# Fitting a helical minibinder to a butterfly protein

A tyrosine in a loop is the only aromatic residue at this site on the B1 protein-like target from *Battus philenor*. Facing the site is a minibinder of 64 residues that makes its contacts through two helices.

Target sequence: MLYFVVLLSMIAVAYGGTDGRPVVHLPKAVFEVINQAKVDCLKEKGLSDEIGEKFLKLDFTPDAGMKTFSYCLARKTNYCDDDGHFSDSFITLFGDHKSKDEIQKVVDKCNKIKKDTTTNTFFDVMVCFFKDTPVLVLP

Starting binder: SLDEIIEELIEEIEELIEKLIEAIKNGASEDEIRRIRQMIDEYTYTLRILLQQKAAQEAAEQQQ

A model of the two together, with the target as the first chain:
Amino acid sequence: MLYFVVLLSMIAVAYGGTDGRPVVHLPKAVFEVINQAKVDCLKEKGLSDEIGEKFLKLDFTPDAGMKTFSYCLARKTNYCDDDGHFSDSFITLFGDHKSKDEIQKVVDKCNKIKKDTTTNTFFDVMVCFFKDTPVLVLP
Amino acid sequence: SLDEIIEELIEEIEELIEKLIEAIKNGASEDEIRRIRQMIDEYTYTLRILLQQKAAQEAAEQQQ
Repeated sequence: MLYFVVLLSMIAVAYGGTDGRPVVHLPKAVFEVINQAKVDCLKEKGLSDEIGEKFLKLDFTPDAGMKTFSYCLARKTNYCDDDGHFSDSFITLFGDHKSKDEIQKVVDKCNKIKKDTTTNTFFDVMVCFFKDTPVLVLP
Repeated sequence: SLDEIIEELIEEIEELIEKLIEAIKNGASEDEIRRIRQMIDEYTYTLRILLQQKAAQEAAEQQQ
């Protein structure tokens, strides 16, 4: 029902702005690629759909399943490199945004993180980004 | 639908191409031109991925 879709969108904007940050919506095409990669990663890694649902809500619990899923997703979409750091493709998504320079600075800062594995590296890089970014990224 | 998403992405790419042409005509900076080109390249890559997904979907449908 259209009413519920509109209401849910208003709730998402309100909760996305709970800390005062504006929301950047990814184009439908990017979200579709991410959704297919999500499906593929959950299947390949034997993970429950709940992990994918938590990821889309930005609920990044630091368990092995979420870390494995997040890295798999980022690799399949090419939004992170072989070292577990955000790629240029990820940064390019924000190329038209008024805060692009601030977003670049956060990516550069978070990409300095290095952990014992690329999976742990990317999880910490991702959490750093969503914590410090000047904008919330939602579908 | 996947077809609708692909059509919308093509329209976005066309808009970026028009923006690039306008930027070149107006003497925009090399950094601005590079930024627009990078966005076109990224969305073109996204389009290639979606077209591969469509081909795989159609192949699966022909098997059934």

All structures and binding effects here are computed predictions, not experimental findings. Each mutant is made from the best design so far and compared with it, and edited residues always belong to the binder.

## Helix 2 and the target's loops

Q: Glu42, on helix 2, hydrogen-bonds to target Ser89 and rests against Thr92. How would you describe the impact of Glu42 to Gln on binding?

A: Positive, the prediction says, and the edit is kept. Gln42 retains those contacts and adds hydrogen bonds to target Asn78, Tyr79 and the Thr77 backbone. Binder Tyr45 also gains contacts there. An amide can donate as well as accept hydrogen bonds, which probably suits this uncharged polar cluster.

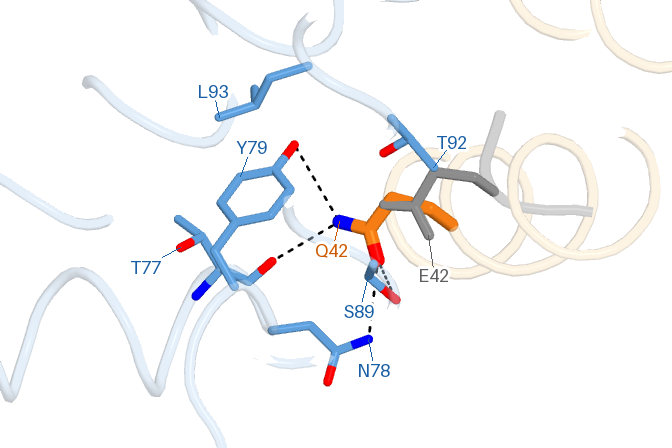
Glu42 to Gln, with the old side chain gray, the new one orange, and target residues including Thr77, Asn78, Tyr79 and Ser89 blue. Here and below, any dashes link polar atoms that lie close in one sampled model; the text follows the consensus of the predictions, so the two can differ.

Q: Gln38, on helix 2, only grazes target Asp88, Ile91 and Thr92. Is the Gln38 to Gly mutant going to bind worse?

A: Yes, far worse by prediction. The binder can no longer be placed reliably, perhaps because flexible glycine destabilizes the helix.

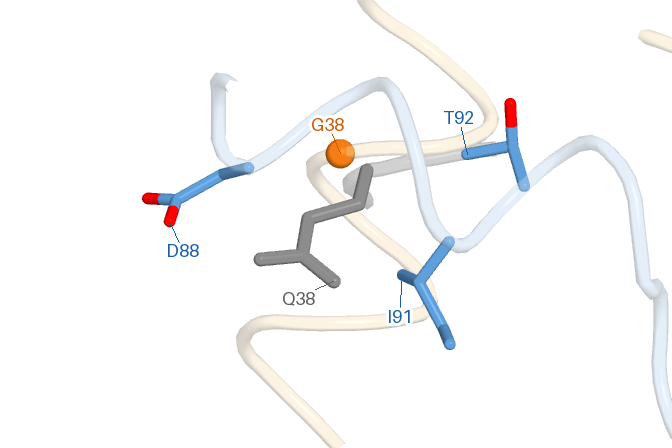
Gln38 to Gly, beside target Asp88, Ile91 and Thr92.

Q: Starting from the same light contacts, what does Gln38 to Phe do to the strength of the complex?

A: It is predicted to weaken it greatly, and no convincing arrangement emerges. The ring may be too bulky or nonpolar beside target Asp88. Gln38 stays.

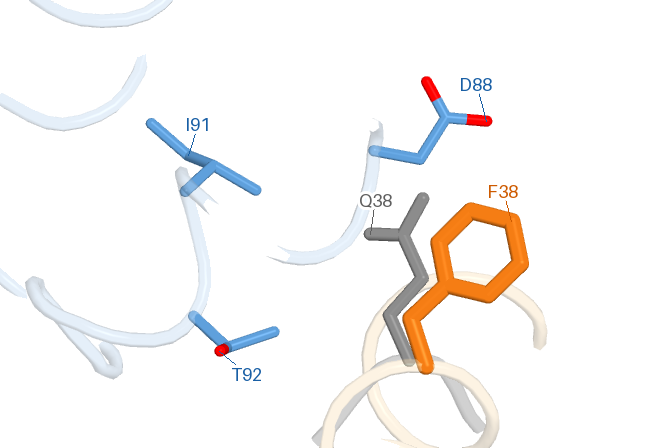
Gln38 to Phe, beside target Asp88, Ile91 and Thr92.

Q: Tyr45, on helix 2, lies against target Thr77 and Asn78 and hydrogen-bonds to the Lys76 backbone. Rate Tyr45 to Phe: helps, hurts, or neutral?

A: It helps in the model and is carried forward. Phe45 keeps the packing without the hydrogen bond. The hydroxyl may have cost more to pull out of water than its bond repaid.

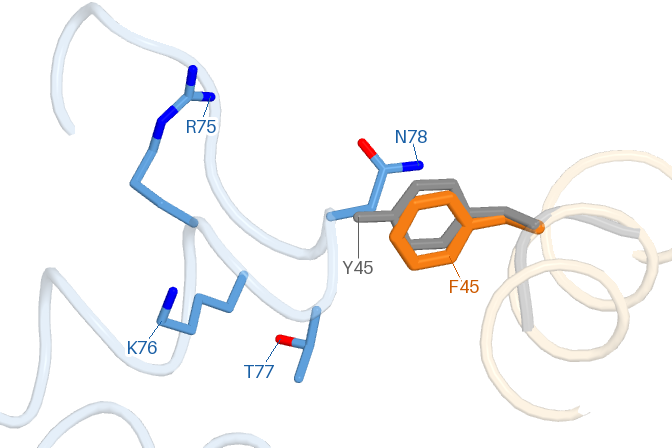
Tyr45 to Phe, near target Lys76, Thr77 and Asn78.

Q: Met39, on helix 2, covers target Thr92 and Gly95. Does binding rise after Met39 to Tyr?

A: No, predicted binding stays about flat, so Met39 remains. Tyrosine keeps both contacts and hydrogen-bonds to the Gly95 backbone. Losses elsewhere may offset this: binder Arg35 gives up a salt bridge to target Asp101, and binder Gln42 leaves target Thr92.

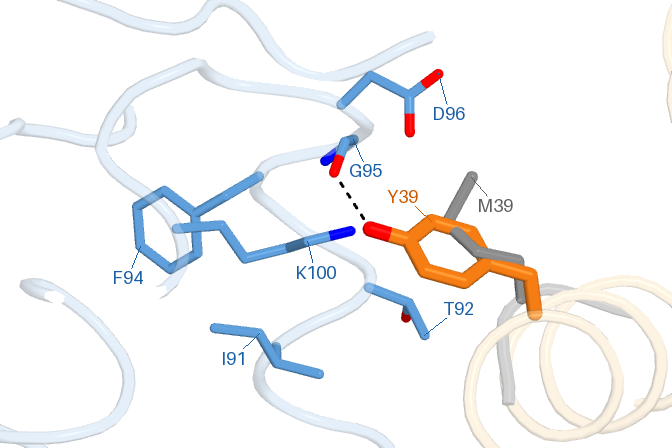
Met39 to Tyr, near target Thr92, Gly95 and Asp96.

Q: Tyr43, on helix 2, just brushes target Pro27 and Val30. Sort Tyr43 to Leu into a bin: stronger binder, weaker binder, or no change?

A: A much weaker binder is predicted, with no dependable placement. Such faint contacts do not explain the loss, though the ring might support the binder's own structure.

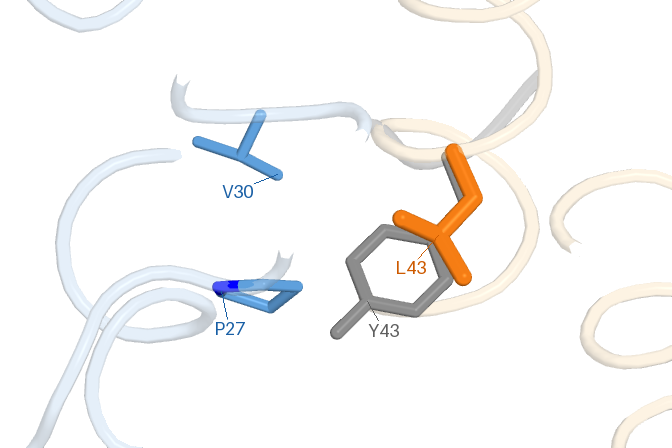
Tyr43 to Leu, beside target Pro27 and Val30.

Q: Return to Met39, lying over target Thr92 and Gly95. How would you describe the impact of Met39 to Asn?

A: Strongly negative, as modelled. Asn39 touches Thr92 but no longer Gly95. Methionine and tyrosine span both, suggesting that this position needs reach and nonpolar surface.

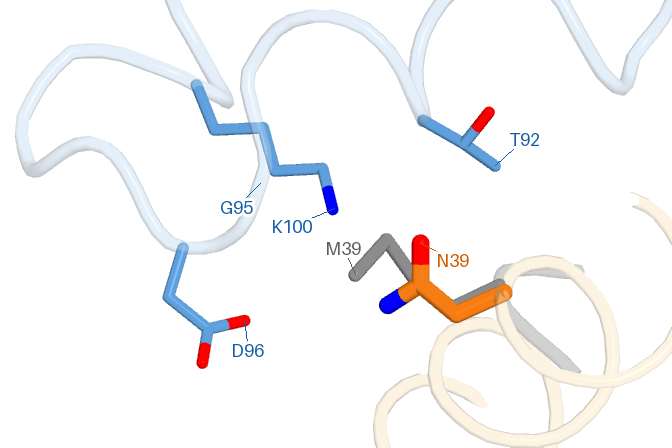
Met39 to Asn, near target Thr92 and Gly95.

## Along the target helix from Lys28 to Gln36

Q: Leu50, on helix 2, meets target Ala29, Glu32 and Val33, while Met39 meets target Thr92 and Gly95. Will a mutant combining Met39 to Gln and Leu50 to Tyr bind worse?

A: Yes, it is expected to bind far worse. The binder sits differently, with Gln39 against target Asn35, and Tyr50 touching target Val23 and hydrogen-bonding to His25. Either edit could have disrupted the original fit.

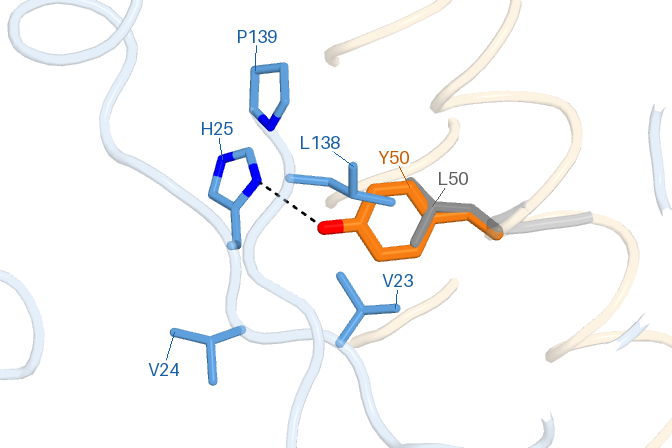
Leu50 to Tyr, with the old binder overlaid on the mutant's pose, near target Val23 and His25.

Q: Thr46, on helix 2, sits against target Ala29 and Val33. What does Thr46 to Asn do to the strength of the complex?

A: It strengthens the modelled complex and joins Gln42 and Phe45 in the best design so far. Asn46 keeps only the Val33 contact, while binder Gln53 gains a hydrogen bond to target Glu32. The benefit may be indirect, coming from how the helix settles.

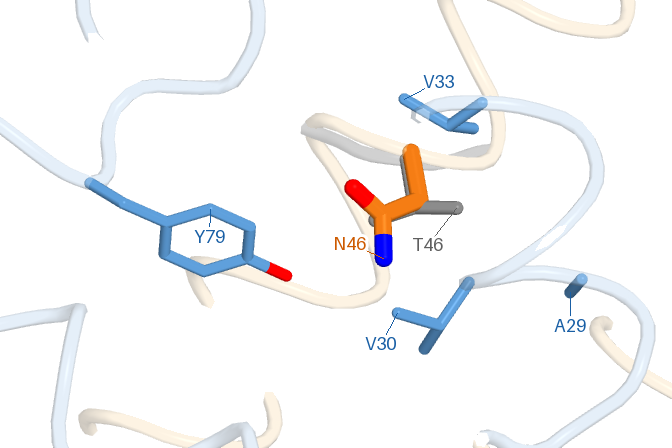
Thr46 to Asn, among target Ala29, Val30, Val33 and Tyr79.

Q: Gln53, further along helix 2, has that bond to target Glu32 and also touches Gln36. Rate Gln53 to Arg: helps, hurts, or neutral?

A: About neutral in the prediction, so Gln53 stays. Arg53 forms a salt bridge with target Glu32, and binder Arg35 gains one with target Asp96. Charge pairs compete with water, which may leave little net gain.

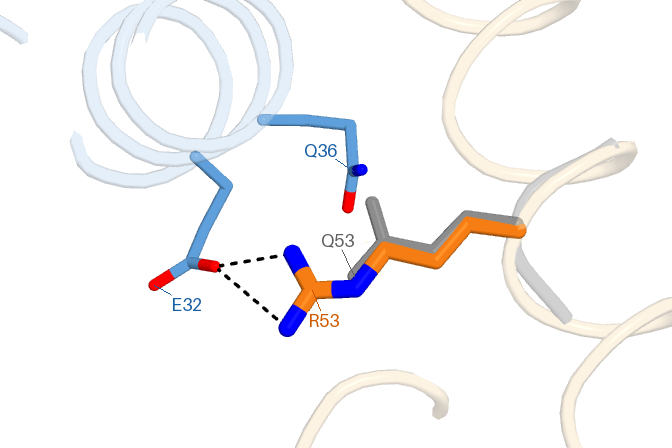
Gln53 to Arg, beside target Glu32 and Gln36.

Q: On helix 1, Glu8 makes only glancing contact with target Lys28. Does binding rise after Glu8 to Asp?

A: No, computed binding is roughly level, and Glu8 is retained. The shorter Asp8 has no lasting target contact, suggesting that touching Lys28 from here adds little.

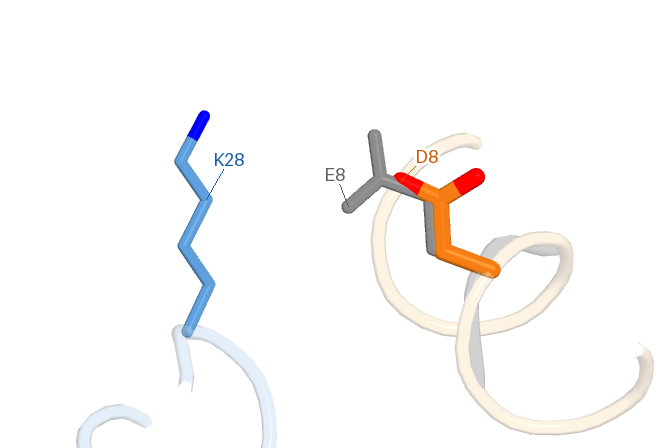
Glu8 to Asp, near target Lys28.

Q: Take Glu8 again, at the fringe of target Lys28. Where does Glu8 to Gly belong: stronger binder, weaker binder, or no change?

A: Weaker binder, by a wide predicted margin, and its position on the target is uncertain. Since aspartate gives up the contact harmlessly, the likelier problem is glycine loosening helix 1.

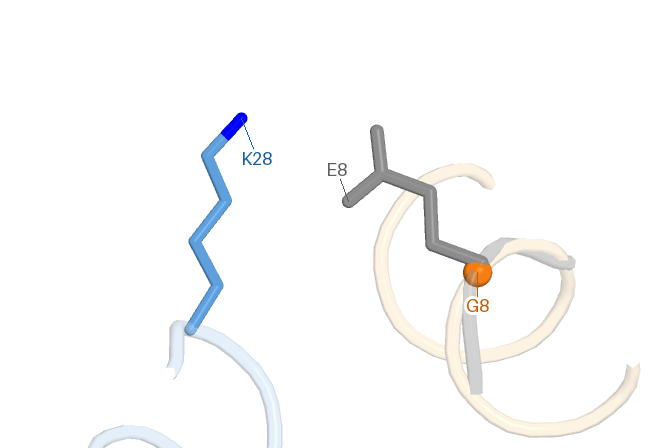
Glu8 to Gly, overlaid on the earlier pose, near target Lys28.

## The Tyr79 cluster and its flanks

Q: Gln42 now hydrogen-bonds to target Asn78, Ser89 and the Thr77 backbone, and nestles against Tyr79 and Thr92. How would you describe the impact of Gln42 to Glu?

A: Sharply negative, by prediction. No trustworthy complex emerges, even though the starting binder also has glutamate here. Losing the amide's hydrogen-bond donor and putting a charge in the cluster probably both count.

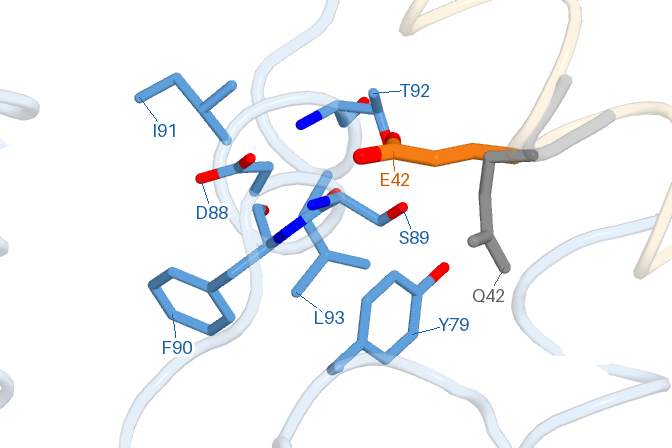
Gln42 to Glu, overlaid on the earlier pose, near target Tyr79, Ser89 and Thr92.

Q: Arg35, on helix 2, lies against the similarly charged target Lys100, and Phe45 rests on target Thr77 and Asn78. Will Arg35 to Gln with Phe45 to His bind worse?

A: Yes, much worse in the model. Gln35 scarcely reaches Lys100, His45 keeps only Asn78, and binder Met39 loses target Gly95. Thinner packing is a plausible cause, but neither edit can be blamed alone.

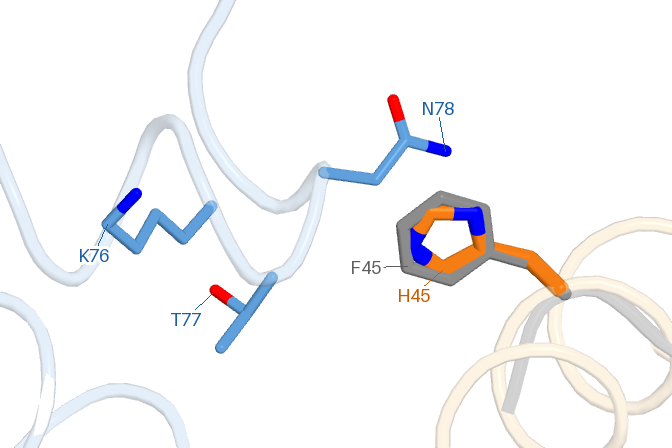
Phe45 to His, beside target Lys76, Thr77 and Asn78.

Q: Phe45 contacts target Thr77 and Asn78, and its neighbour Asn46 contacts target Val33. What do Phe45 to Trp and Asn46 to Arg together do to the strength of the complex?

A: They are expected to weaken it severely, leaving no well-defined binding position. Two enlarged side chains may crowd the interface, although their separate effects are unknown.

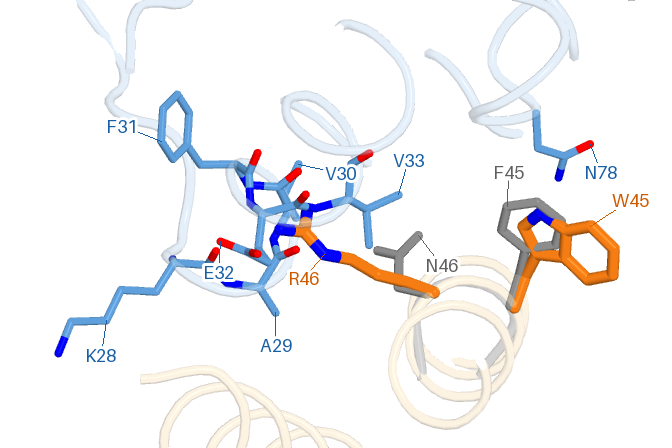
Phe45 to Trp and Asn46 to Arg, overlaid on the earlier pose, near target Ala29, Val33 and Asn78.

Q: Ile5, on helix 1, leans on target Lys28 and Ala29. Rate Ile5 to Tyr: helps, hurts, or neutral?

A: It hurts predicted binding badly, and the binder finds no reliable seat. The long ring may not fit where compact isoleucine does.

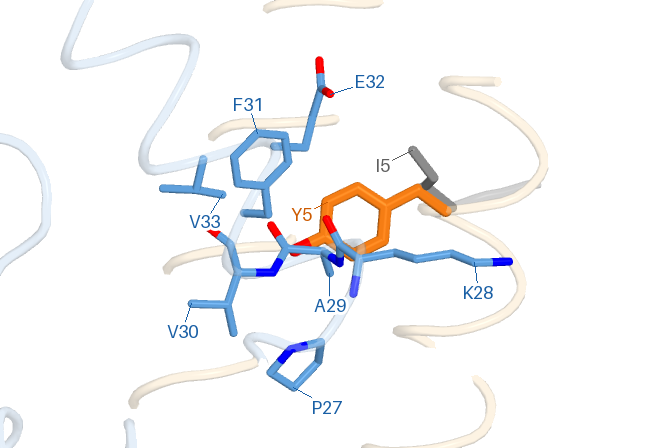
Ile5 to Tyr, overlaid on the earlier pose, near target Lys28, Ala29 and Glu32.

Q: Glu14, on helix 1, has no persistent target contact, and Arg35 still sits against target Lys100. Does binding rise after Glu14 to Lys plus Arg35 to Phe?

A: Yes, predicted binding rises, and both edits are kept. Phe35 spreads over target Ile91, Gly95, Asp96 and Lys100, while Lys14 finds no regular partner on the target. Trading charge repulsion for packing is a reasonable explanation, but neither edit is tested alone.

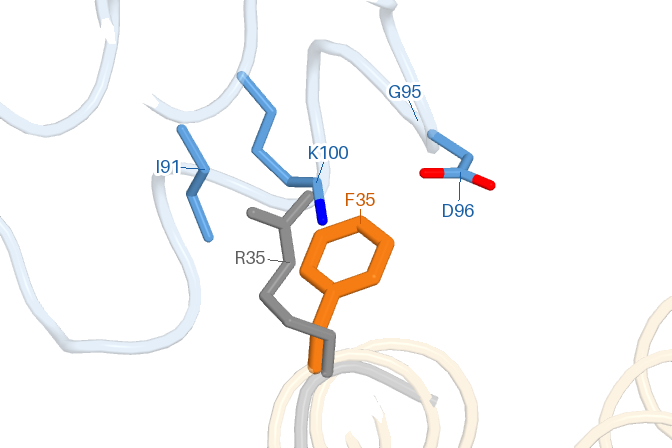
Arg35 to Phe, among target Ile91, Gly95, Asp96 and Lys100.

Q: Gln42 still bonds to target Thr77, Asn78 and Ser89 and touches Tyr79 and Thr92. Which bin takes Gln42 to Tyr: stronger binder, weaker binder, or no change?

A: Far weaker binder, as computed. Tyr42 hydrogen-bonds to the Thr77 backbone and Tyr79, but loses the Asn78 and Ser89 bonds and the Thr92 contact. Binder Phe35 exchanges target Asp96 for Thr92. Apparently a hydroxyl on a rigid ring cannot reproduce the amide's network.

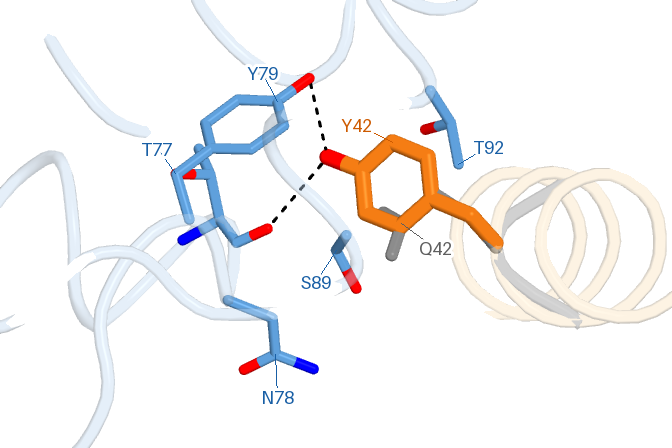
Gln42 to Tyr, with the old binder overlaid on the mutant's pose, near target Thr77, Asn78, Tyr79 and Ser89.

Q: Leu9, on helix 1, presses against target Ala29. How would you describe the impact of Leu9 to Lys?

A: Heavily negative in the prediction. The binder takes a different position, where Lys9 merely skims target Pro139. A charge probably suits neither the nonpolar Ala29 contact nor the binder's own packing.

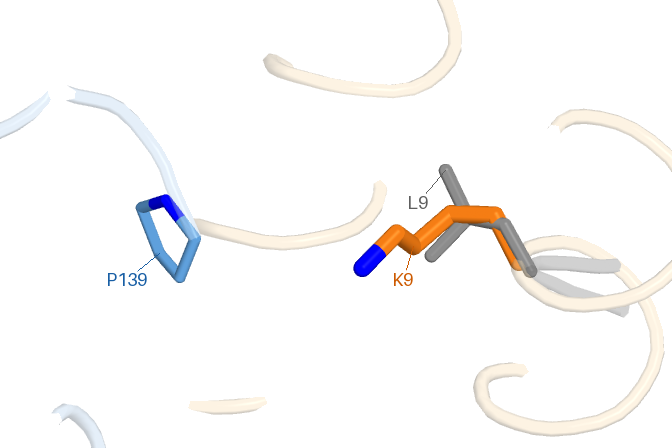
Leu9 to Lys, with the old binder overlaid on the mutant's pose, near target Pro139.

## The whole interface

The best design overall carries Glu14 to Lys, Arg35 to Phe, Glu42 to Gln, Tyr45 to Phe and Thr46 to Asn. It is predicted to bind far better than the start, through a confidently modelled interface.

Final binder: SLDEIIEELIEEIKELIEKLIEAIKNGASEDEIRFIRQMIDQYTFNLRILLQQKAAQEAAEQQQ

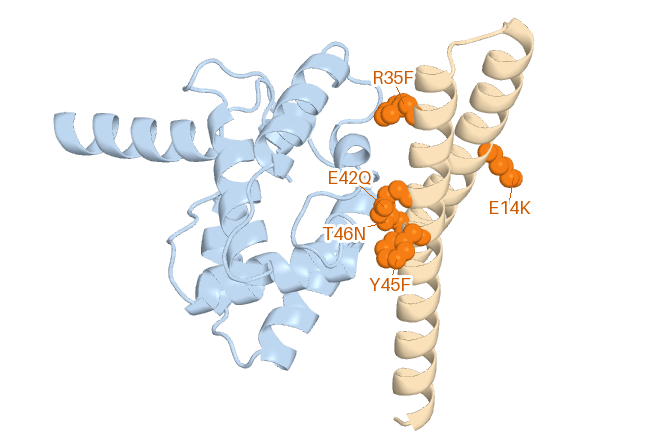
The final complex, with the target pale blue, the binder pale orange, and side chains that differ from the start as orange spheres.

The predictions favor an interface carried mainly by helix 2, with a neutral amide, Gln42, bonding to the residues around target Tyr79. On either side they favor nonpolar packing: Phe45 on target Thr77 and Asn78, methionine or tyrosine at 39 reaching target Gly95, and Phe35, tested only alongside Lys14, beside target Lys100.

Against the target helix bearing Ala29 and Val33, the favored design keeps aliphatic Ile5, Leu9, Ile49 and Leu50, together with the small amide Asn46. Binder Lys19 pairs with target Asp96, and either glutamine or arginine at 53 serves target Glu32.

The predictions argue against glycine at binder positions 8 and 38, a ring at 5 or 38, lysine at 9, a short polar residue at 39, and glutamate or tyrosine at 42. They also favor keeping Gln38 and Tyr43, which matter more than their light contacts suggest.